Designing a nanobody against a CHRD domain-containing protein

The starting design is a 112-residue nanobody modelled against a CHRD domain-containing protein from Bacteroidota.

Target sequence, possibly one domain of the protein: MKNADKRISREFVNTGIVLSGAQETPSVPSSAVGTMDVFYTRETRILSYNLKWSGLTGNVAAMHIHGLGPTGFIAGIVQTFSTSSIVRCPTINNTTCGSFSGTLFVDGVVVKENDLLNGFYYLNIHTAAYPGGEIRGQITFQ

Starting nanobody: EVQLVESGGGLVQAGGSLRLSCVASGITIKDRYMAWYRQPPGNERDWVATIDDDTTDYADSVKGRFTVSRDNAKNTLYLQMNSLEPEDTATYYCWDSEEDIWGQGTLVTVSS

Predicted structure:
Amino acid sequence: MKNADKRISREFVNTGIVLSGAQETPSVPSSAVGTMDVFYTRETRILSYNLKWSGLTGNVAAMHIHGLGPTGFIAGIVQTFSTSSIVRCPTINNTTCGSFSGTLFVDGVVVKENDLLNGFYYLNIHTAAYPGGEIRGQITFQ
Amino acid sequence: EVQLVESGGGLVQAGGSLRLSCVASGITIKDRYMAWYRQPPGNERDWVATIDDDTTDYADSVKGRFTVSRDNAKNTLYLQMNSLEPEDTATYYCWDSEEDIWGQGTLVTVSS
């Protein structure tokens, strides 16, 4: 498929976004790490994300997208995820490692496209040891 | 509006028991990841117990003495505290992870 003006991006991608405790505010001294791949298209206004993590201090209590929260700021919840949809790592009963895939509709009210593309939303994972969040990463595009 | 309201705290002698309740409104607690925390006087809030669906977990300091449970019909989370020690003196808080909502807390004082 070909667009008449290729300089105007309609698809936005970023792979390998790091989630870490250092990115929480205040910083969390966790050795856990996560990675997130994100995809957004103006046509559908759907943000898709694929998240993996390992080394959490315990089972995932919650995962959220927050906004508006640029790096170093905290923000309220704009999306909550069901933990029942987590795919755990293939080792038996591995509660500290897993993956999750989800979507968010950019409605222009709760989540605004310009704010999303400017990196003002973040995803984090909460655990019992860190109810305010254990690892965090900004949703950004290349 | 989501609310969590704790009750059941009070003064108890060492070796005694108390049951704390956390009544939820605005959410249905069935199958949710919820937890109890406590804040001893002058200290930070510490994790006590977690319930996630049918799975429970406990801090080492309370393991074998405390039991977390829920009554879905009453939309209420419980913390049964047995063999209480003075070190258990704290304000106890109920937490819902999905909404990131805390109750107001209920004070437990354990005297020697």

Numbering is sequential along each chain and follows no antibody scheme. All structures and changes in binding here come from computation, not measurement.

The nanobody meets the target with both its loops and its framework. Tyr33 of CDR1 rests against target Val60 and Ala61. In CDR3, Trp95 spans target Ala61 and Pro131, Ser97 touches that same alanine and hydrogen-bonds to its backbone, and Glu98 lies against target Thr80 while its backbone bonds to target His64. From the framework, Tyr37 hydrogen-bonds to the backbone of target Ala128, Trp47 leans on that alanine, and Tyr37 and Trp102 both meet target Pro131.

Every mutation is in the nanobody, and each design is compared with its parent, the best design so far.

1. Glutamine in place of Trp95, in CDR3, is predicted to be deleterious. The indole ring covers target Ala61 and Pro131, whereas the glutamine design cannot be placed reliably on the target. A smaller, polar amide probably makes a poor partner for these nonpolar residues. The starting design remains the parent.

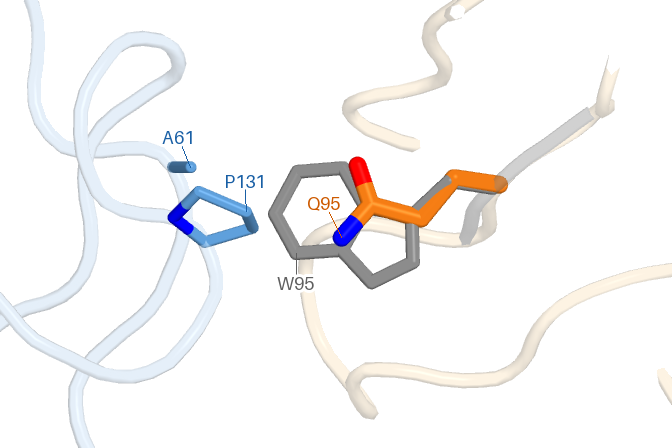
Glutamine (orange, new) in place of Trp95 (gray, old), with target Ala61 and Pro131 (blue), overlaid on the parent's pose. Throughout, dashed lines are the polar contacts of just the one model drawn; the text follows the consensus of the predictions, so the two can differ.

2. Serine in place of Asp52, in CDR2, is predicted to be neutral. The aspartate only grazes target Asn59, and serine makes no lasting contact, so there seems to be little to lose. The parent is kept.

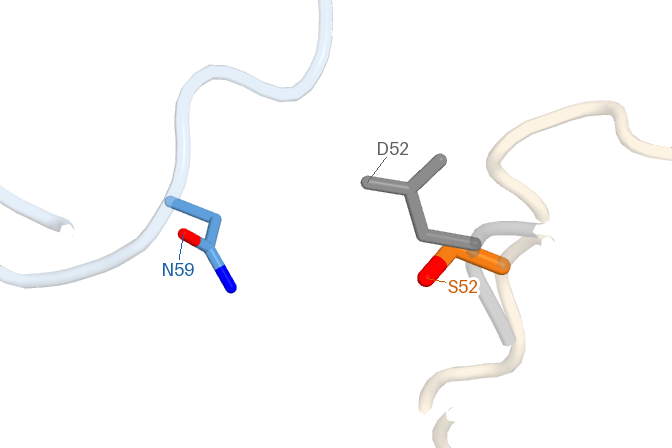
Serine in place of Asp52, with target Asn59.

3. With valine in place of Thr50, in CDR2, the predicted effect is strongly beneficial. Both side chains just brush target Ala128, so the contacts do not explain the gain. Valine keeps threonine's branched shape but exchanges a hydroxyl for a methyl, which may suit a position beside an alanine. This design becomes the parent.

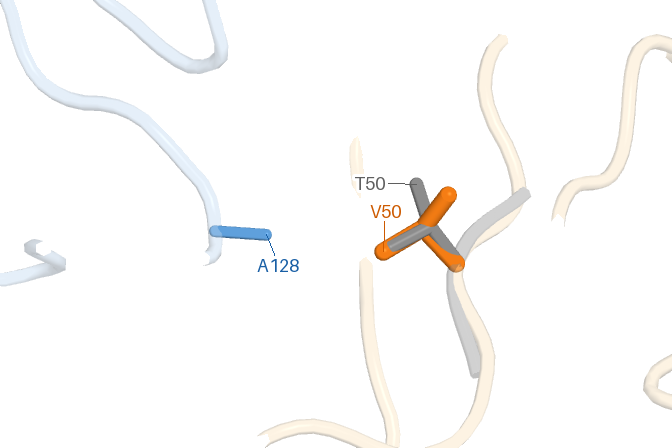
Valine in place of Thr50, with target Ala128.

4. Isoleucine in place of Thr55, also in CDR2, is predicted to be deleterious. Neither residue keeps in touch with the target, so the interface offers no explanation. A larger hydrophobic group may be less suitable for the loop itself. Thr55 stays.

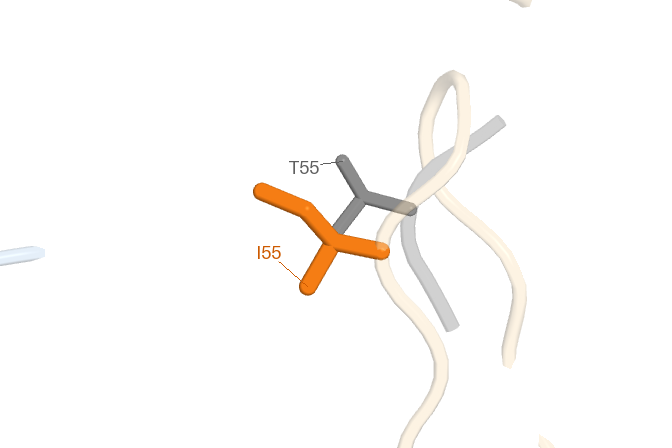
Isoleucine in place of Thr55, with no target residue near enough to draw.

5. Phenylalanine in place of Tyr33, in CDR1, comes out as deleterious in the prediction. The ring still meets target Val60 and Ala61 and now reaches Asn59 too, so an added contact need not be an improvement. The missing hydroxyl appears to matter, although the contacts do not show why. The parent is unchanged.

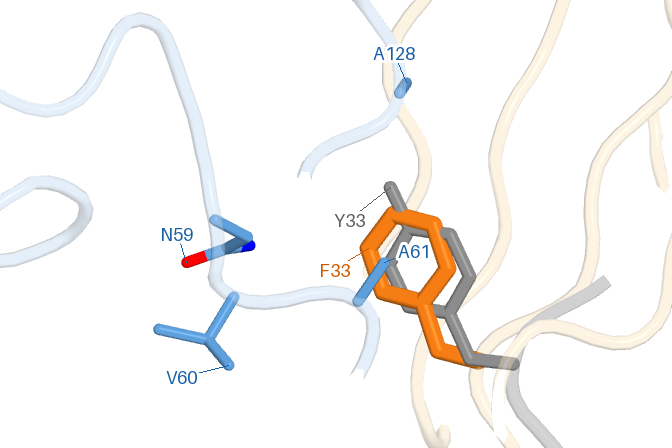
Phenylalanine in place of Tyr33, with target Asn59, Val60, Ala61 and Ala128.

6. Asparagine in place of Tyr33 is predicted to be strongly deleterious. No dependable binding arrangement emerges. A short polar side chain probably cannot cover target Val60 and Ala61 as the ring does, and the mutation is dropped.

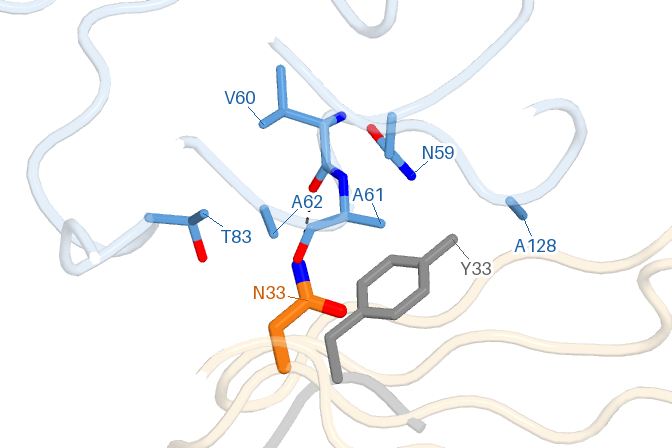
Asparagine in place of Tyr33, with target residues including Val60 and Ala61.

7. For methionine in place of Tyr33, the prediction is strongly deleterious. Again the nanobody's placement is uncertain. Methionine is nonpolar but flexible, which suggests that target Val60 and Ala61 call for a flat ring as well as hydrophobicity. Tyr33 is retained.

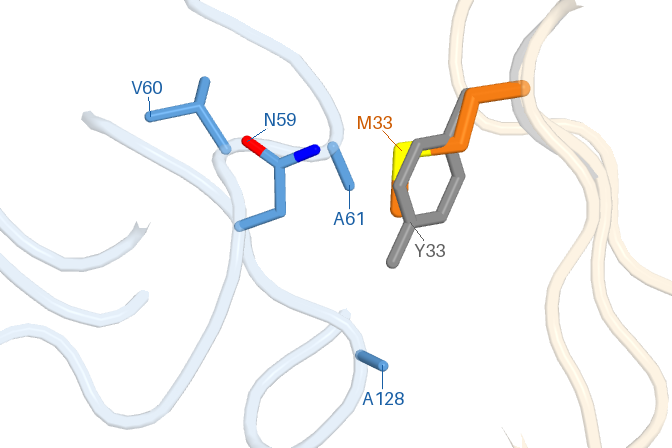
Methionine in place of Tyr33, overlaid on the parent's pose, with target Asn59, Val60, Ala61 and Ala128.

8. Alanine in place of Ser97, in CDR3, is predicted to be strongly beneficial. Contact with target Ala61 persists without serine's hydrogen bond, and in this model the new residue's backbone bonds to target His64. A hydroxyl must shed water to enter an interface, and serine's bond may not repay that cost. Ala97 joins Val50 in the new parent.

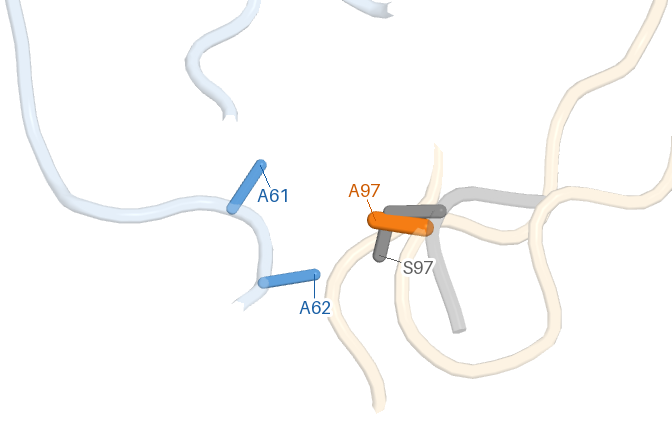
Alanine in place of Ser97, with target Ala61 and Ala62.

9. Glycine in place of Lys30, in CDR1, and tyrosine in place of Asp52, in CDR2, are together predicted to be beneficial. Position 30 has no stable target contact before or after. Tyr52 settles against target Asn59, where this parent's aspartate has no lasting hold. A ring lying against an amide is a plausible source of the gain, but neither mutation is tested alone. Both are carried forward.

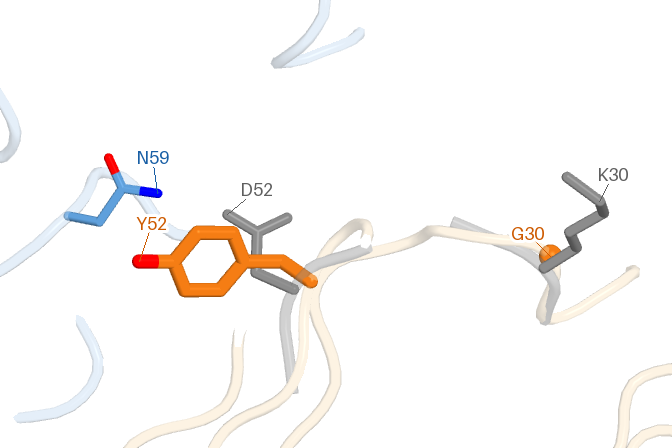
Tyrosine in place of Asp52 and glycine in place of Lys30, with target Asn59.

10. Asparagine in place of Asp100, in CDR3, has a strongly deleterious predicted effect. Both residues lightly touch target His64, Ile77 and Pro131, and asparagine also skims target His126. Elsewhere, nanobody Tyr37 loses its close fit against target Ala128. Since the mutation preserves size, the negative charge may be what matters, perhaps because histidines are nearby. Asp100 stays.

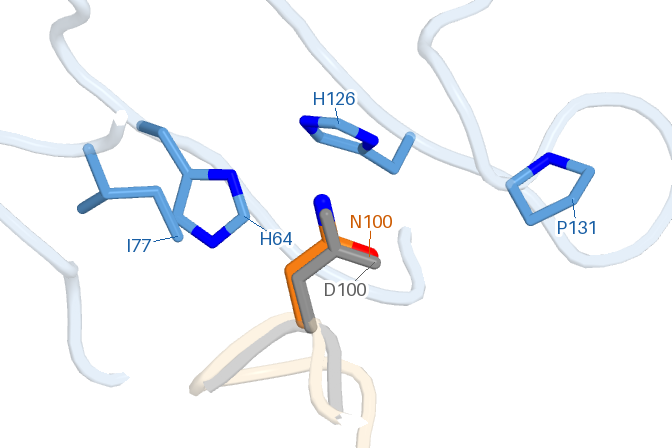
Asparagine in place of Asp100, with target His64, Ile77, His126 and Pro131.

11. Combining valine in place of Tyr33 with leucine in place of Ala97 is predicted to be strongly deleterious. Both parent residues contact target Ala61, and the new design finds no convincing placement. Loss of the ring, crowding by leucine or both could be responsible. Neither mutation is kept.

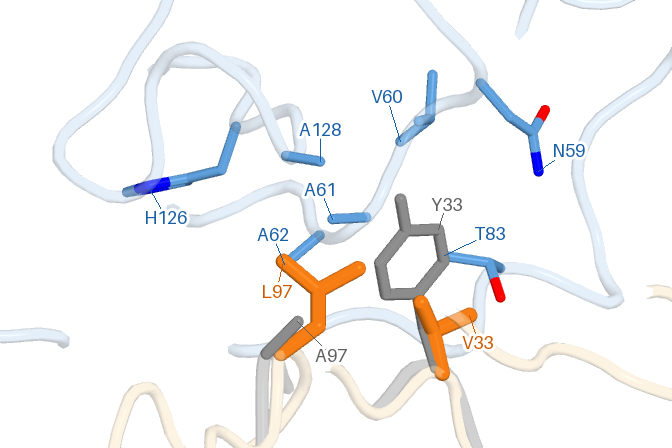
Valine in place of Tyr33 and leucine in place of Ala97, overlaid on the parent's pose, with target residues including Val60, Ala61 and Ala62.

12. Methionine in place of Trp95 is predicted to be strongly deleterious. The complex can no longer be modelled with confidence. Taken with the glutamine result, this suggests that bridging target Ala61 and Pro131 depends on a broad, rigid ring. The parent keeps Trp95.

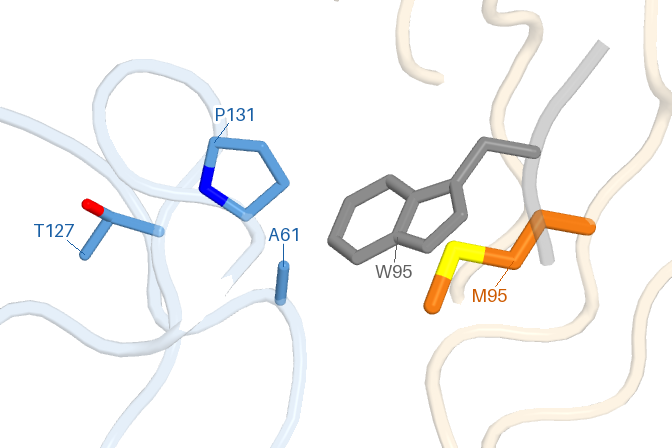
Methionine in place of Trp95, with target Ala61, Thr127 and Pro131.

13. Phenylalanine in place of Tyr52, paired with tyrosine in place of Asp100, is predicted to be strongly deleterious. Phe52 preserves the contact with target Asn59. Tyr100 lies against target Pro131 and Gly132, giving up the faint contacts with His64 and Ile77. Losing the charge could explain this, as in design 10, but the two mutations cannot be separated here. Both are dropped.

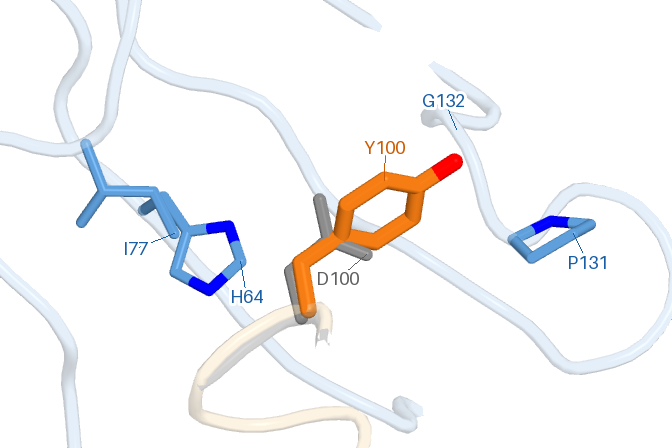
Tyrosine in place of Asp100, with target His64, Ile77, Pro131 and Gly132.

14. With valine in place of Ala97, the predicted effect is strongly deleterious. Alanine fits against target Ala61, while the valine design has no reliable placement. Even two extra methyl groups appear to be more than this space accepts. Ala97 remains.

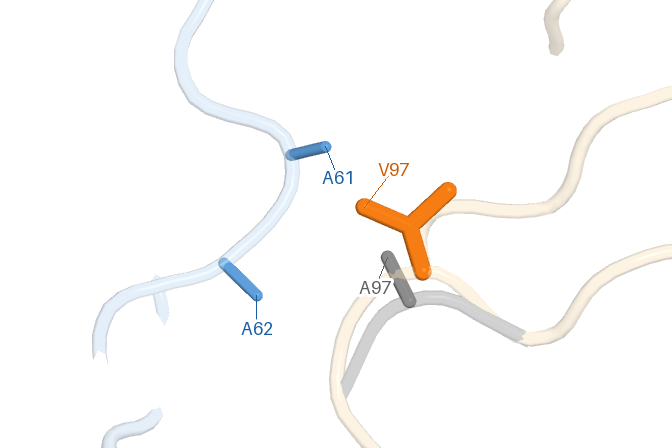
Valine in place of Ala97, overlaid on the parent's pose, with target Ala61 and Ala62.

15. Phenylalanine in place of Tyr33 and tryptophan in place of Ala97 are jointly predicted to be strongly deleterious. The parent's fit around target Val60 and Ala61 gives way to an uncertain arrangement. Tryptophan probably crowds the site, but Phe33 is unfavorable on its own, so both may contribute. The parent stands.

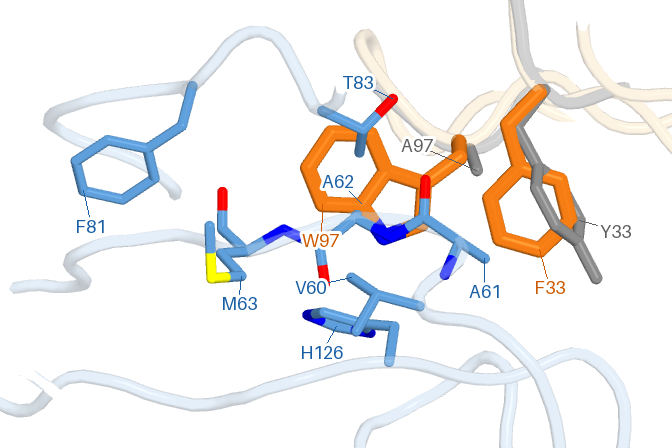
Phenylalanine in place of Tyr33 and tryptophan in place of Ala97, overlaid on the parent's pose, with target residues including Val60, Ala61 and Ala62.

16. Aspartate in place of Glu98, in CDR3, is predicted to be neutral. The shorter acid keeps the backbone hydrogen bond to target His64 and the contact with target Thr80, and adds a backbone bond to that threonine. Reliance on the backbone may explain the tolerance. Nanobody Tyr37 again loses its fit against target Ala128, so that loss alone is unlikely to account for design 10. Glu98 is kept.

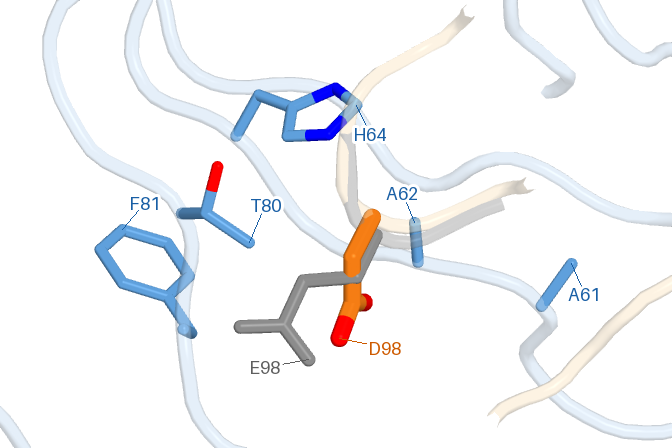
Aspartate in place of Glu98, with target residues including His64 and Thr80.

17. Serine in place of Ala97 is predicted to be deleterious. It keeps the contact with target Ala61 and restores the hydrogen bond to that residue's backbone. As in design 8, the bond seems not to offset the cost of burying a hydroxyl. The parent is unchanged.

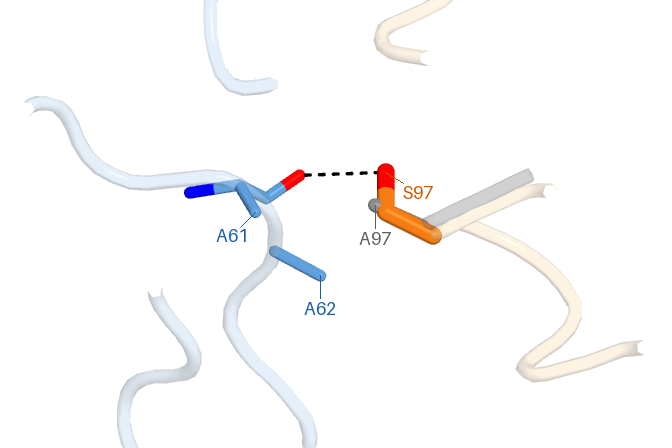
Serine in place of Ala97, with target Ala61 and Ala62.

The best design overall is design 9, which carries Gly30, Val50, Tyr52 and Ala97. It is predicted to be a large improvement on the start, and its interface is modelled with confidence.

Final nanobody: EVQLVESGGGLVQAGGSLRLSCVASGITIGDRYMAWYRQPPGNERDWVAVIYDDTTDYADSVKGRFTVSRDNAKNTLYLQMNSLEPEDTATYYCWDAEEDIWGQGTLVTVSS

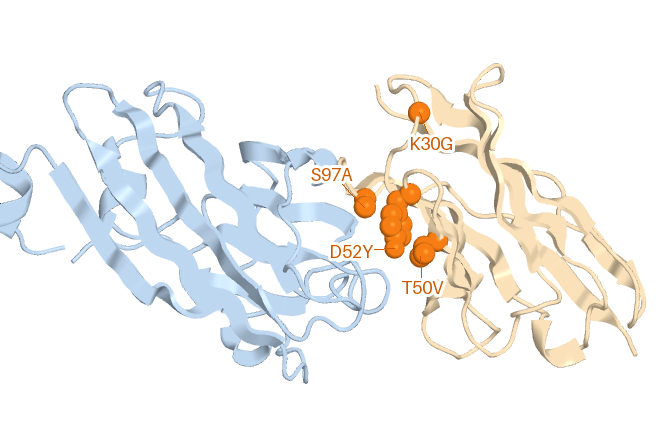
The final complex, with the target pale blue, the nanobody pale orange and the side chains that differ from the start as orange spheres.

Against this target, the predictions favor aromatic cover for its small nonpolar residues Val60, Ala61, Ala128 and Pro131. On the nanobody, that means tyrosine at 33 and tryptophan at 95, alongside framework Tyr37, Trp47 and Trp102, whose contributions are untested. They also favor a very small nonpolar side chain at 97, valine over threonine at 50 and aspartate at 100. Either acid serves at 98, where the backbone bonds to target His64. Tyrosine at 52, beside target Asn59, is favored in combination with glycine at 30.

The predictions argue against polar or flexible substitutes for the rings at 33 and 95, a hydroxyl or extra bulk at 97, loss of the charge at 100 and isoleucine at 55. Positions 50 and 100 deserve particular care, since their contacts are faint but their predicted effects are large.